# Minibinder design against nitrogen regulatory protein P-II

The target was nitrogen regulatory protein P-II from Rhodospirillaceae.

Target sequence: MLTHTVKKVEMFIEKPQLKQVVQLIQECGAKRYTVIPTLEGRGLDGAWQDDMPVDAQHMVQVVVLTRPKKAEALLEGLAPILESWPGVVCVSDIQVIRLERF

Starting binder sequence: QNAWRLARAYVKRAKRGRFNVIFVARGENASMLARASSSRSREAALATGRRLIRELFPDSDVELEDLTGEAQ

The predicted pose of the binder on its target:
Amino acid sequence: MLTHTVKKVEMFIEKPQLKQVVQLIQECGAKRYTVIPTLEGRGLDGAWQDDMPVDAQHMVQVVVLTRPKKAEALLEGLAPILESWPGVVCVSDIQVIRLERF
Amino acid sequence: QNAWRLARAYVKRAKRGRFNVIFVARGENASMLARASSSRSREAALATGRRLIRELFPDSDVELEDLTGEAQ
Repeated sequence: MLTHTVKKVEMFIEKPQLKQVVQLIQECGAKRYTVIPTLEGRGLDGAWQDDMPVDAQHMVQVVVLTRPKKAEALLEGLAPILESWPGVVCVSDIQVIRLERF
Repeated sequence: QNAWRLARAYVKRAKRGRFNVIFVARGENASMLARASSSRSREAALATGRRLIRELFPDSDVELEDLTGEAQ
């Protein structure tokens, strides 16, 4: 089976930031994104400090699968948002079956 | 169990007179950016950021950068 490497950009952000983040996703040329409500949580992948986002009832997860160049542009726009607001973004490599959809 | 390696750490001035510590870390096939803390003074942010590096990344040689003098 033929697969292709693309980027998974996964973030946890506060709900009020969602509109701005969606606009950024569209501006970087990513065609698809998924917004996932969360019930509760505490820090995504280990402890950085007590003031990581702790109220998951106000946090949403956003997932974007896109090609590396578009992922880079998205991350450049996300950085100032995540520097100012509670949240985290993680970028990883994934394999997809149908490259043309990204 | 932290498989992340610190790549960069810095402090930036934020709204409402706050100072935020930001970590950039790398895993095997992943990268992460997170706000690690938010403090009311520059000195507190620098102290907190340096303490967090020692606690979370004790083997790292990455030093905390002070970017609070940049226009943003």

However plausible they look, the structures and binding effects described here were all computed, not measured.

## The contacts at target Trp48 and around Glu83

In round 1, Phe23→Met and Arg35→Lys in the binder produced far looser predicted binding than the template (the best design so far, here the starting one). Binder Phe23 had rested against target Trp48, while binder Arg35 had hydrogen-bonded to the backbone of target Ser84 and lain against Trp85 and Pro86. The mutant could not be placed reliably on the target, and neither mutation could be singled out as the cause.

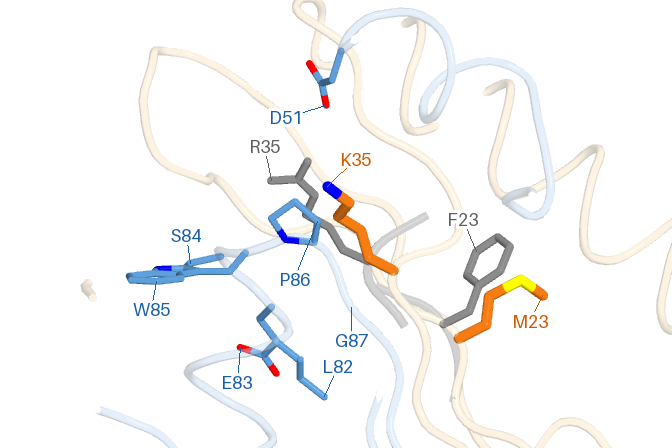
Arg35→Lys and Phe23→Met with target Asp51 and Leu82 through Gly87, showing old side chains in gray, new ones in orange and target residues in blue. The close-ups each come from a single predicted structure, whose polar contacts are dashed; only those that persist from model to model count as bonds in the text.

With Lys12→Arg and Leu52→Asn included in round 2, the binder was predicted to underperform the template. Binder Arg12 kept the salt bridge to target Glu83 but lost the lysine's packing against it. In the binder's helix, Leu52 had grazed target Trp48, whereas Asn52 made no lasting contact. Either loss may have mattered, as may asparagine's poor fit in helices.

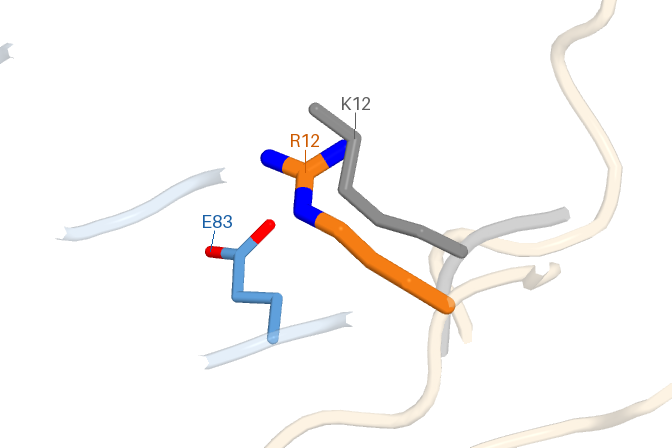
Lys12→Arg beside target Glu83.

The modelled interface after Phe23→Ile and Arg35→Lys, in round 3, was plausibly far less stable than the template's. No dependable binding mode emerged to show what became of the contacts with target Trp48 and Ser84 through Pro86. Binder Lys35 was shared with round 1, but both rounds also removed the aromatic ring at position 23, so the cause remained ambiguous.

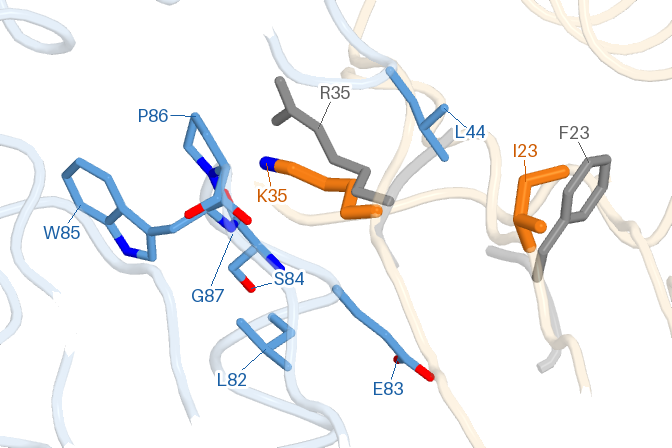
Arg35→Lys and Phe23→Ile with target Leu44 and Leu82 through Gly87.

## The paired strands and their flanks

Versus the template, Tyr10→His with Leu33→Phe (round 4) was predicted to bind far worse. Binder Tyr10, on the first strand, had hydrogen-bonded to target Glu83 and packed against it. Binder Leu33 sat on the third strand, which paired edge to edge with a target strand: its backbone bonded to target Val89 and its side chain met the target helix at Ala79 and Leu82. Both helix contacts were thus altered at once, and the mutant's position was uncertain.

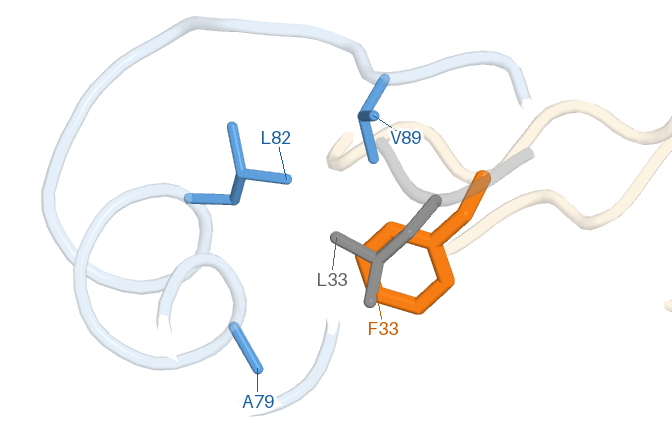
Leu33→Phe among target Ala79, Leu82 and Val89.

In round 5, Asn29→Ser and Met32→Ile were expected to weaken the complex greatly. Binder Asn29 had made a backbone hydrogen bond with target Asp93, and binder Met32 had nestled against target Trp48 and Val88. The mutant gave no trustworthy arrangement. Serine can make the same backbone bond, which cast some suspicion on trading flexible methionine for branched isoleucine, but neither mutation was tried alone.

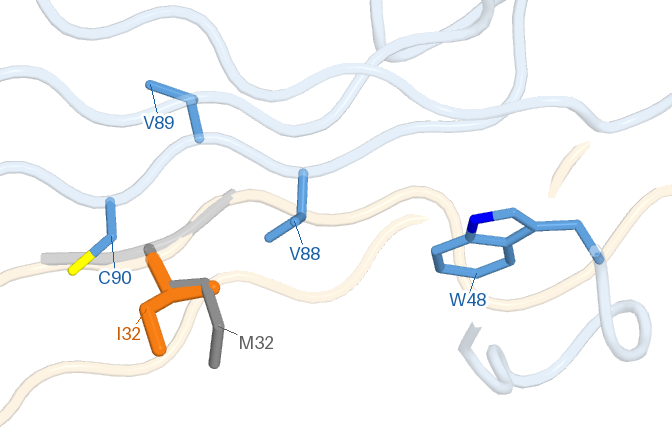
Met32→Ile with target Trp48, Val88, Val89 and Cys90.

In round 6, Tyr10→Gln and Ser37→Lys produced predicted binding about equivalent to that of the template, which was retained. Binder Gln10 lost hold of target Glu83, while binder Lys37, unlike the serine, formed a backbone hydrogen bond to target Asp45 and leaned on Asp45 and Pro86.

The binder also shifted. Its Lys12 salt bridge and Ile22 packing with target Glu83 disappeared, but its Met32 reached target Cys90 and its Arg35 bonded to the backbone of target Leu82 and Trp85. Gains and losses seemed to cancel.

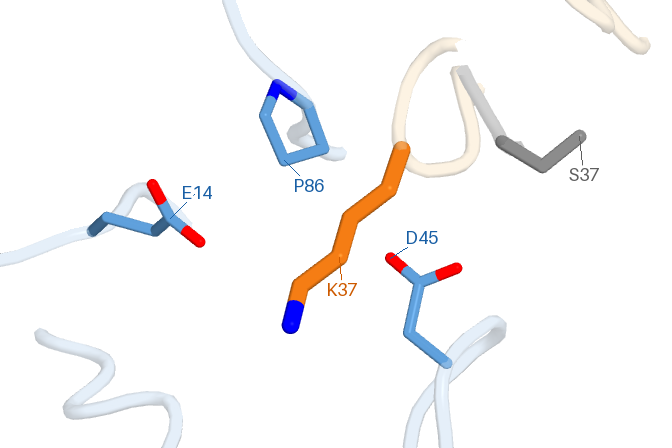
Ser37→Lys with target Glu14, Asp45 and Pro86, the old binder overlaid on the new pose.

Carrying Ser37→Glu in round 7, the binder was expected to fall far short of the template. Ser37, on the binder's third strand, had no persistent contact to lose, and the mutant's placement was unresolved. Since lysine at this position had reached target Asp45, a glutamate may have been repelled by that acidic loop residue.

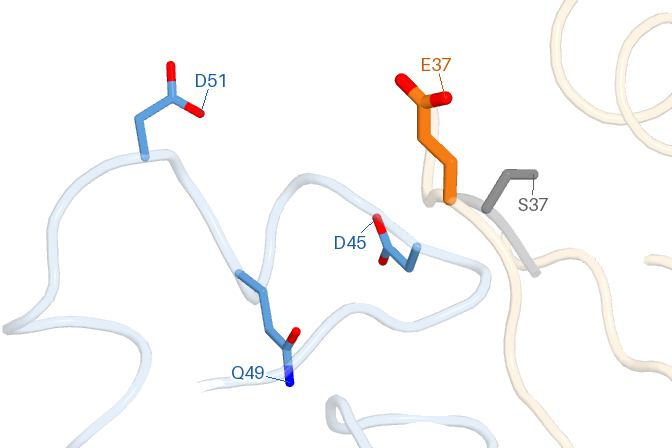
Ser37→Glu with target Asp45, Gln49 and Asp51.

After Leu33→Phe alone, in round 8, the computed interface was plausibly less stable than the template's. The leucine's fit against target Ala79 and Leu82 gave way to an ill-defined complex, suggesting that the site had too little room for a phenyl ring. The drop was smaller than in round 4, so Tyr10→His had probably added to the damage there.

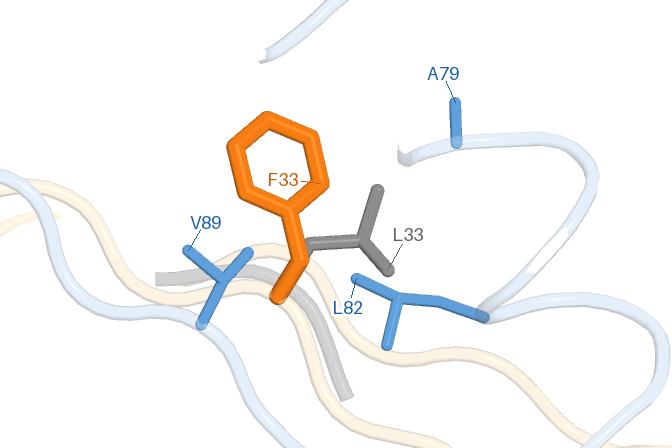
Leu33→Phe beside target Ala79, Leu82 and Val89.

Against the template, Trp4→Asn with Ser37→Tyr (round 9) bound far worse in the prediction. Trp4, in a binder loop, had covered target Cys90, and binder Ser37 had lacked a steady partner. Losing a large nonpolar surface or adding bulk at position 37 could each have been responsible, and there was no credible structure to decide between them.

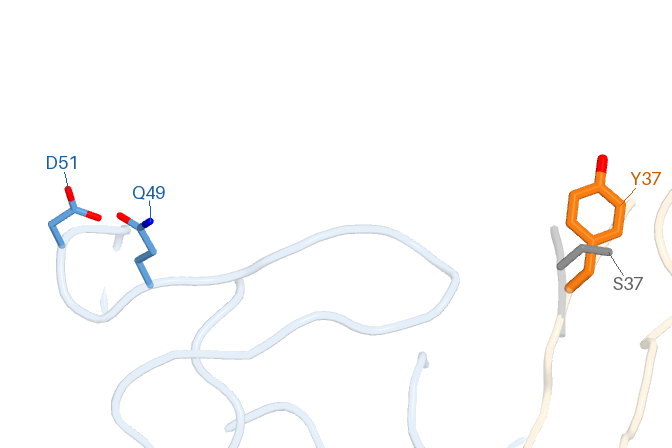
Ser37→Tyr with target Gln49 and Asp51.

## The target's Leu44 loop and acidic side chains

In round 10, Lys15→Pro and Leu56→Arg were expected to strengthen the complex, and both were carried into the new template. Binder Lys15 had made no regular contact, whereas Pro15 brushed target Ser84 and Trp85. In the binder's helix, Leu56 had packed against target Trp48, and Arg56 instead lightly touched target Leu44. Such faint contacts did not explain the gain well, and it could not be assigned to either mutation.

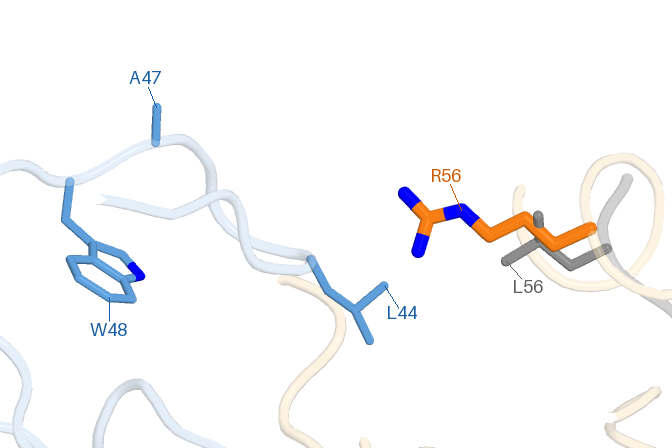
Leu56→Arg with target Leu44, Ala47 and Trp48.

Ser31→Arg in round 11, when compared with the new template, produced roughly equivalent computed binding and was not kept. Binder Arg31 preserved the backbone hydrogen bond with target Val91 and added a salt bridge to target Glu72, while binder Asn29 gained packing against target Asp93. The salt bridge may have only repaid the cost of desolvating and ordering a long side chain.

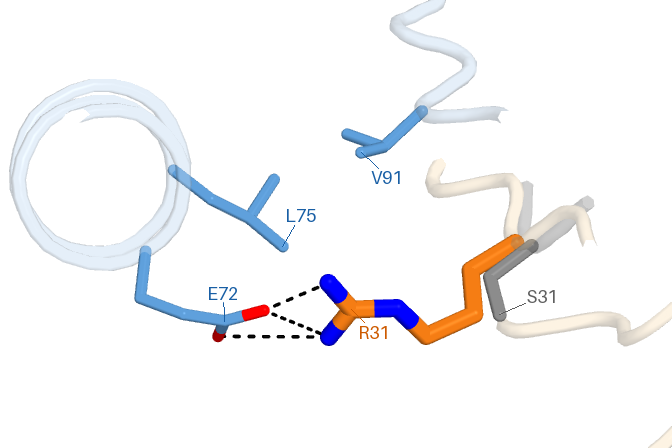
Ser31→Arg with target Glu72, Leu75 and Val91.

With Tyr10→Arg included in round 12, the binder was predicted to underperform the template by a wide margin. Despite its complementary charge, binder Arg10 hardly reached target Glu83, which the tyrosine had both hydrogen-bonded to and packed against. Binder Asn20 also lost its bond to the backbone of target Ser84. Alongside the histidine and glutamine variants, this suggested that tyrosine's ring and hydroxyl were hard to replace.

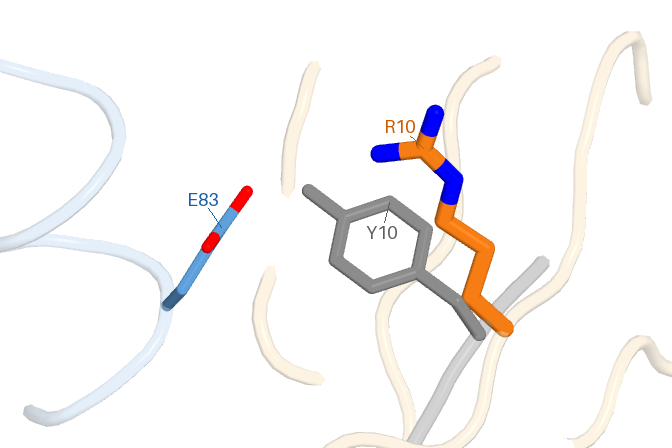
Tyr10→Arg beside target Glu83.

## The target loops at Trp85 and Leu44

The predicted interface after Arg35→Tyr, in round 13, was plausibly more stable, and this design became the template. Binder Arg35 had formed a salt bridge with target Asp45 and a hydrogen bond to the backbone of target Ser84. Tyrosine gave up both but lay against target Ser84, Trp85 and Pro86 and kept the backbone bond with Gly87. Binder Leu33 also gained packing against target Ala79. Fit to this loop apparently counted for more than charge.

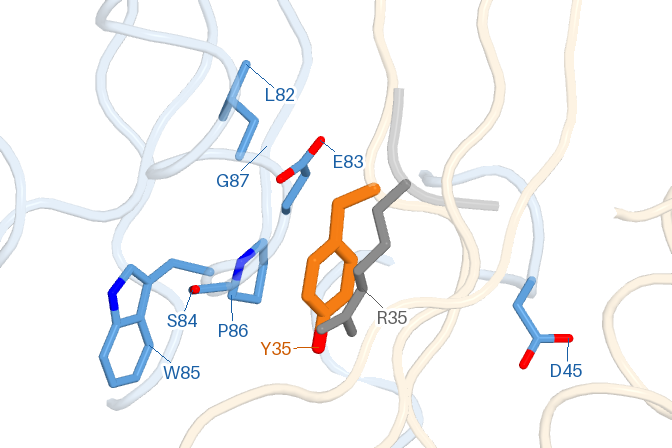
Arg35→Tyr with target Asp45 and Leu82 through Gly87.

Versus that template, Phe23→Gln (round 14) was modelled as binding far worse. Phe23, on the binder's second strand, by then rested against target Leu44, and glutamine held no stable contact. The binder moved, bringing its Pro15 against target Trp85 but breaking both its Asn20 hydrogen bond and its Tyr35 packing at target Ser84. The hydrophobic ring seemed to help position the whole binder, consistent with rounds 1 and 3.

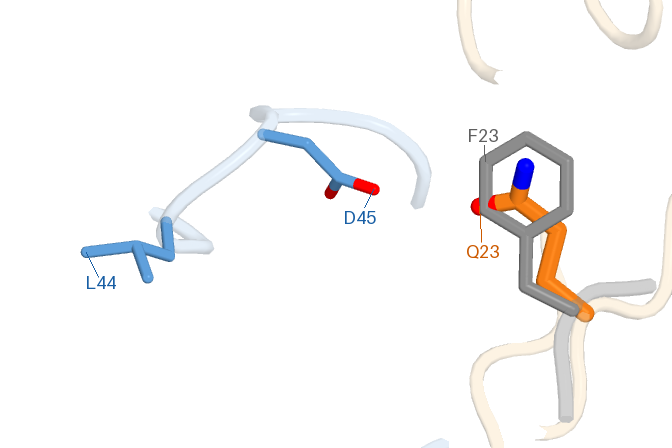
Phe23→Gln with target Leu44 and Asp45.

In round 15, Pro15→Val was expected to weaken the complex relative to the template. Binder Pro15 had sat against target Ser84, and valine did not maintain that contact. As both residues are small and nonpolar, proline's ring shape or its restraint on the backbone was probably what mattered.

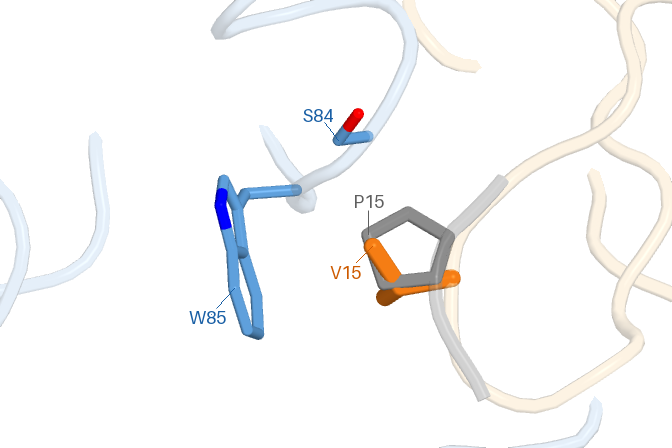
Pro15→Val with target Ser84 and Trp85.

In round 16, Ala14→Leu and Thr48→Tyr produced far looser modelled binding than the template. Binder Ala14 had only skimmed target Glu83 and Ser84, and Thr48, in the binder's helix, had no consistent target contact. No convincing complex was obtained. The larger side chains may have crowded the interface or the binder's own fold, but the contacts did not settle this.

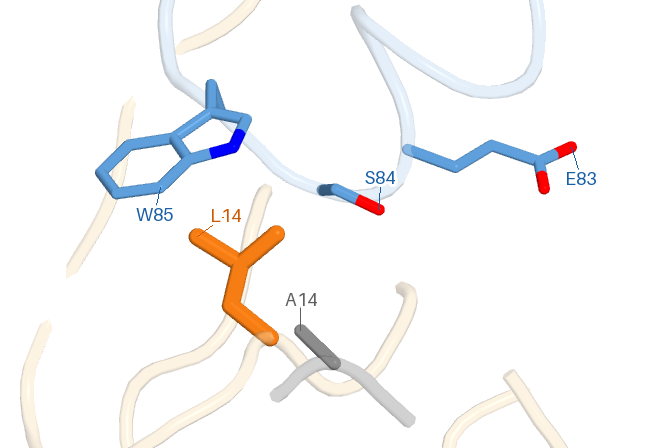
Ala14→Leu with target Glu83, Ser84 and Trp85.

With Tyr35→Asn included in round 17, the binder was predicted to outbind the template, and it took the template's place. Binder Asn35 lost the tyrosine's packing against target Ser84 but kept the contacts with target Trp85, Pro86 and Gly87. It added hydrogen bonds to the backbone of target Leu82 and Trp85, and binder Pro15 gained packing against that tryptophan. A short amide probably suited the backbone groups left exposed where the target helix ended.

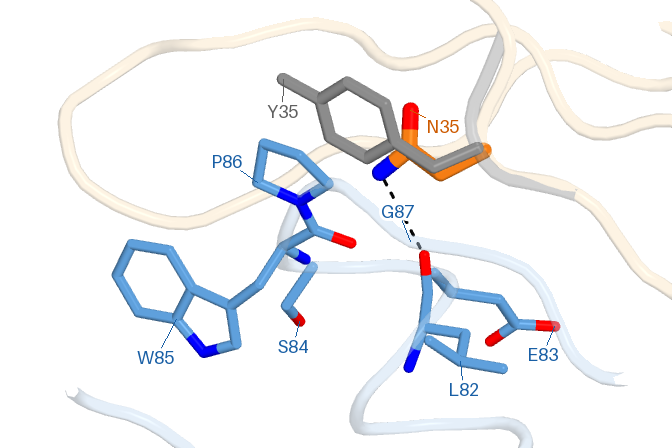
Tyr35→Asn with target Leu82 through Gly87.

After Ala34→Ser and Asn35→Gln, in round 18, the modelled interface was plausibly less stable than the template's. Binder Ser34 still met target Val88. Binder Gln35 retained the asparagine's hydrogen bonds but no longer packed against target Trp85 and Pro86. At the other target loop, Leu44 lost its packing with binder Ala36 and its backbone bond to binder Arg56, and Asp45 lost its salt bridge to binder Arg51. The longer amide may have held the binder farther out, though the serine could also have contributed.

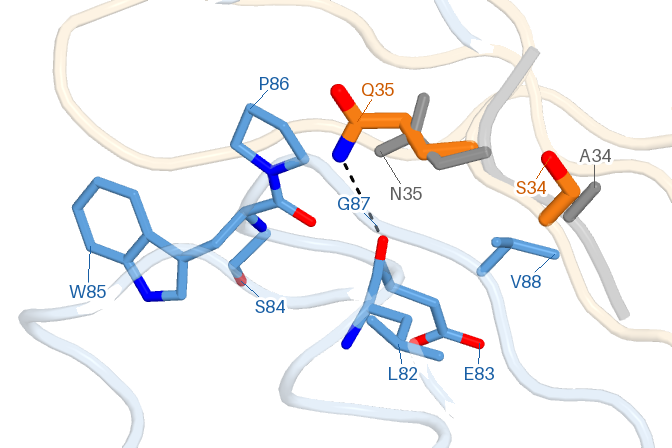
Asn35→Gln and Ala34→Ser with target Leu82 through Val88.

## The whole interface

The best design overall came from round 17. It differed from the start by Lys15→Pro, Arg35→Asn and Leu56→Arg, had a confidently modelled interface, and was predicted to bind far better.

Final binder sequence: QNAWRLARAYVKRAPRGRFNVIFVARGENASMLANASSSRSREAALATGRRLIRERFPDSDVELEDLTGEAQ

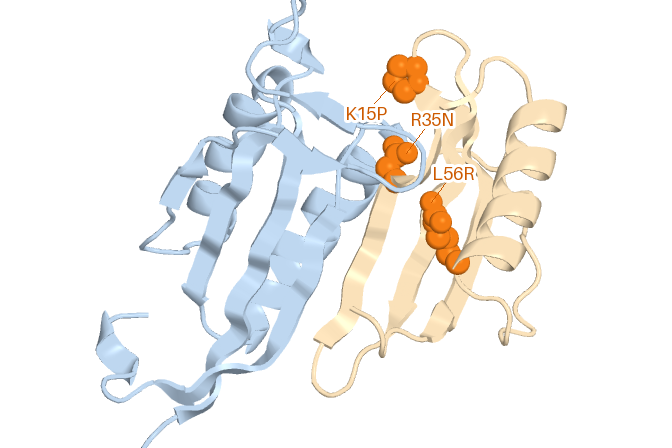
The final complex, with the target in pale blue, the binder in pale orange and the side chains that differ from the start as orange spheres.

The predictions favored a binder that paired with the target's strand, using the backbone at binder positions 29, 31, 33 and 35 to bond with target Asp93, Val91, Val89 and Gly87. Nonpolar side chains surrounded this pairing: binder Leu33 against target Ala79 and Leu82, Met32 and Ala34 against target Val88, and Trp4 against target Cys90. Of these, only Leu33 was tested alone.

At the end of the target helix, they favored binder Tyr10 and Lys12 on target Glu83, supported by binder Asn20 and Ile22, with proline at position 15 and asparagine's short amide at 35. At the target's Leu44 loop, they favored the aromatic ring of binder Phe23. Binder Ala36 and Arg56 also met target Leu44, and binder Ser37 and Arg51 engaged target Asp45.

The predictions argued against phenylalanine at binder position 33, an acid at 37, a polar replacement at 23, arginine at 10 and valine at 15. Overall, they rewarded close fit and hydrogen bonds to the target backbone more than additional salt bridges.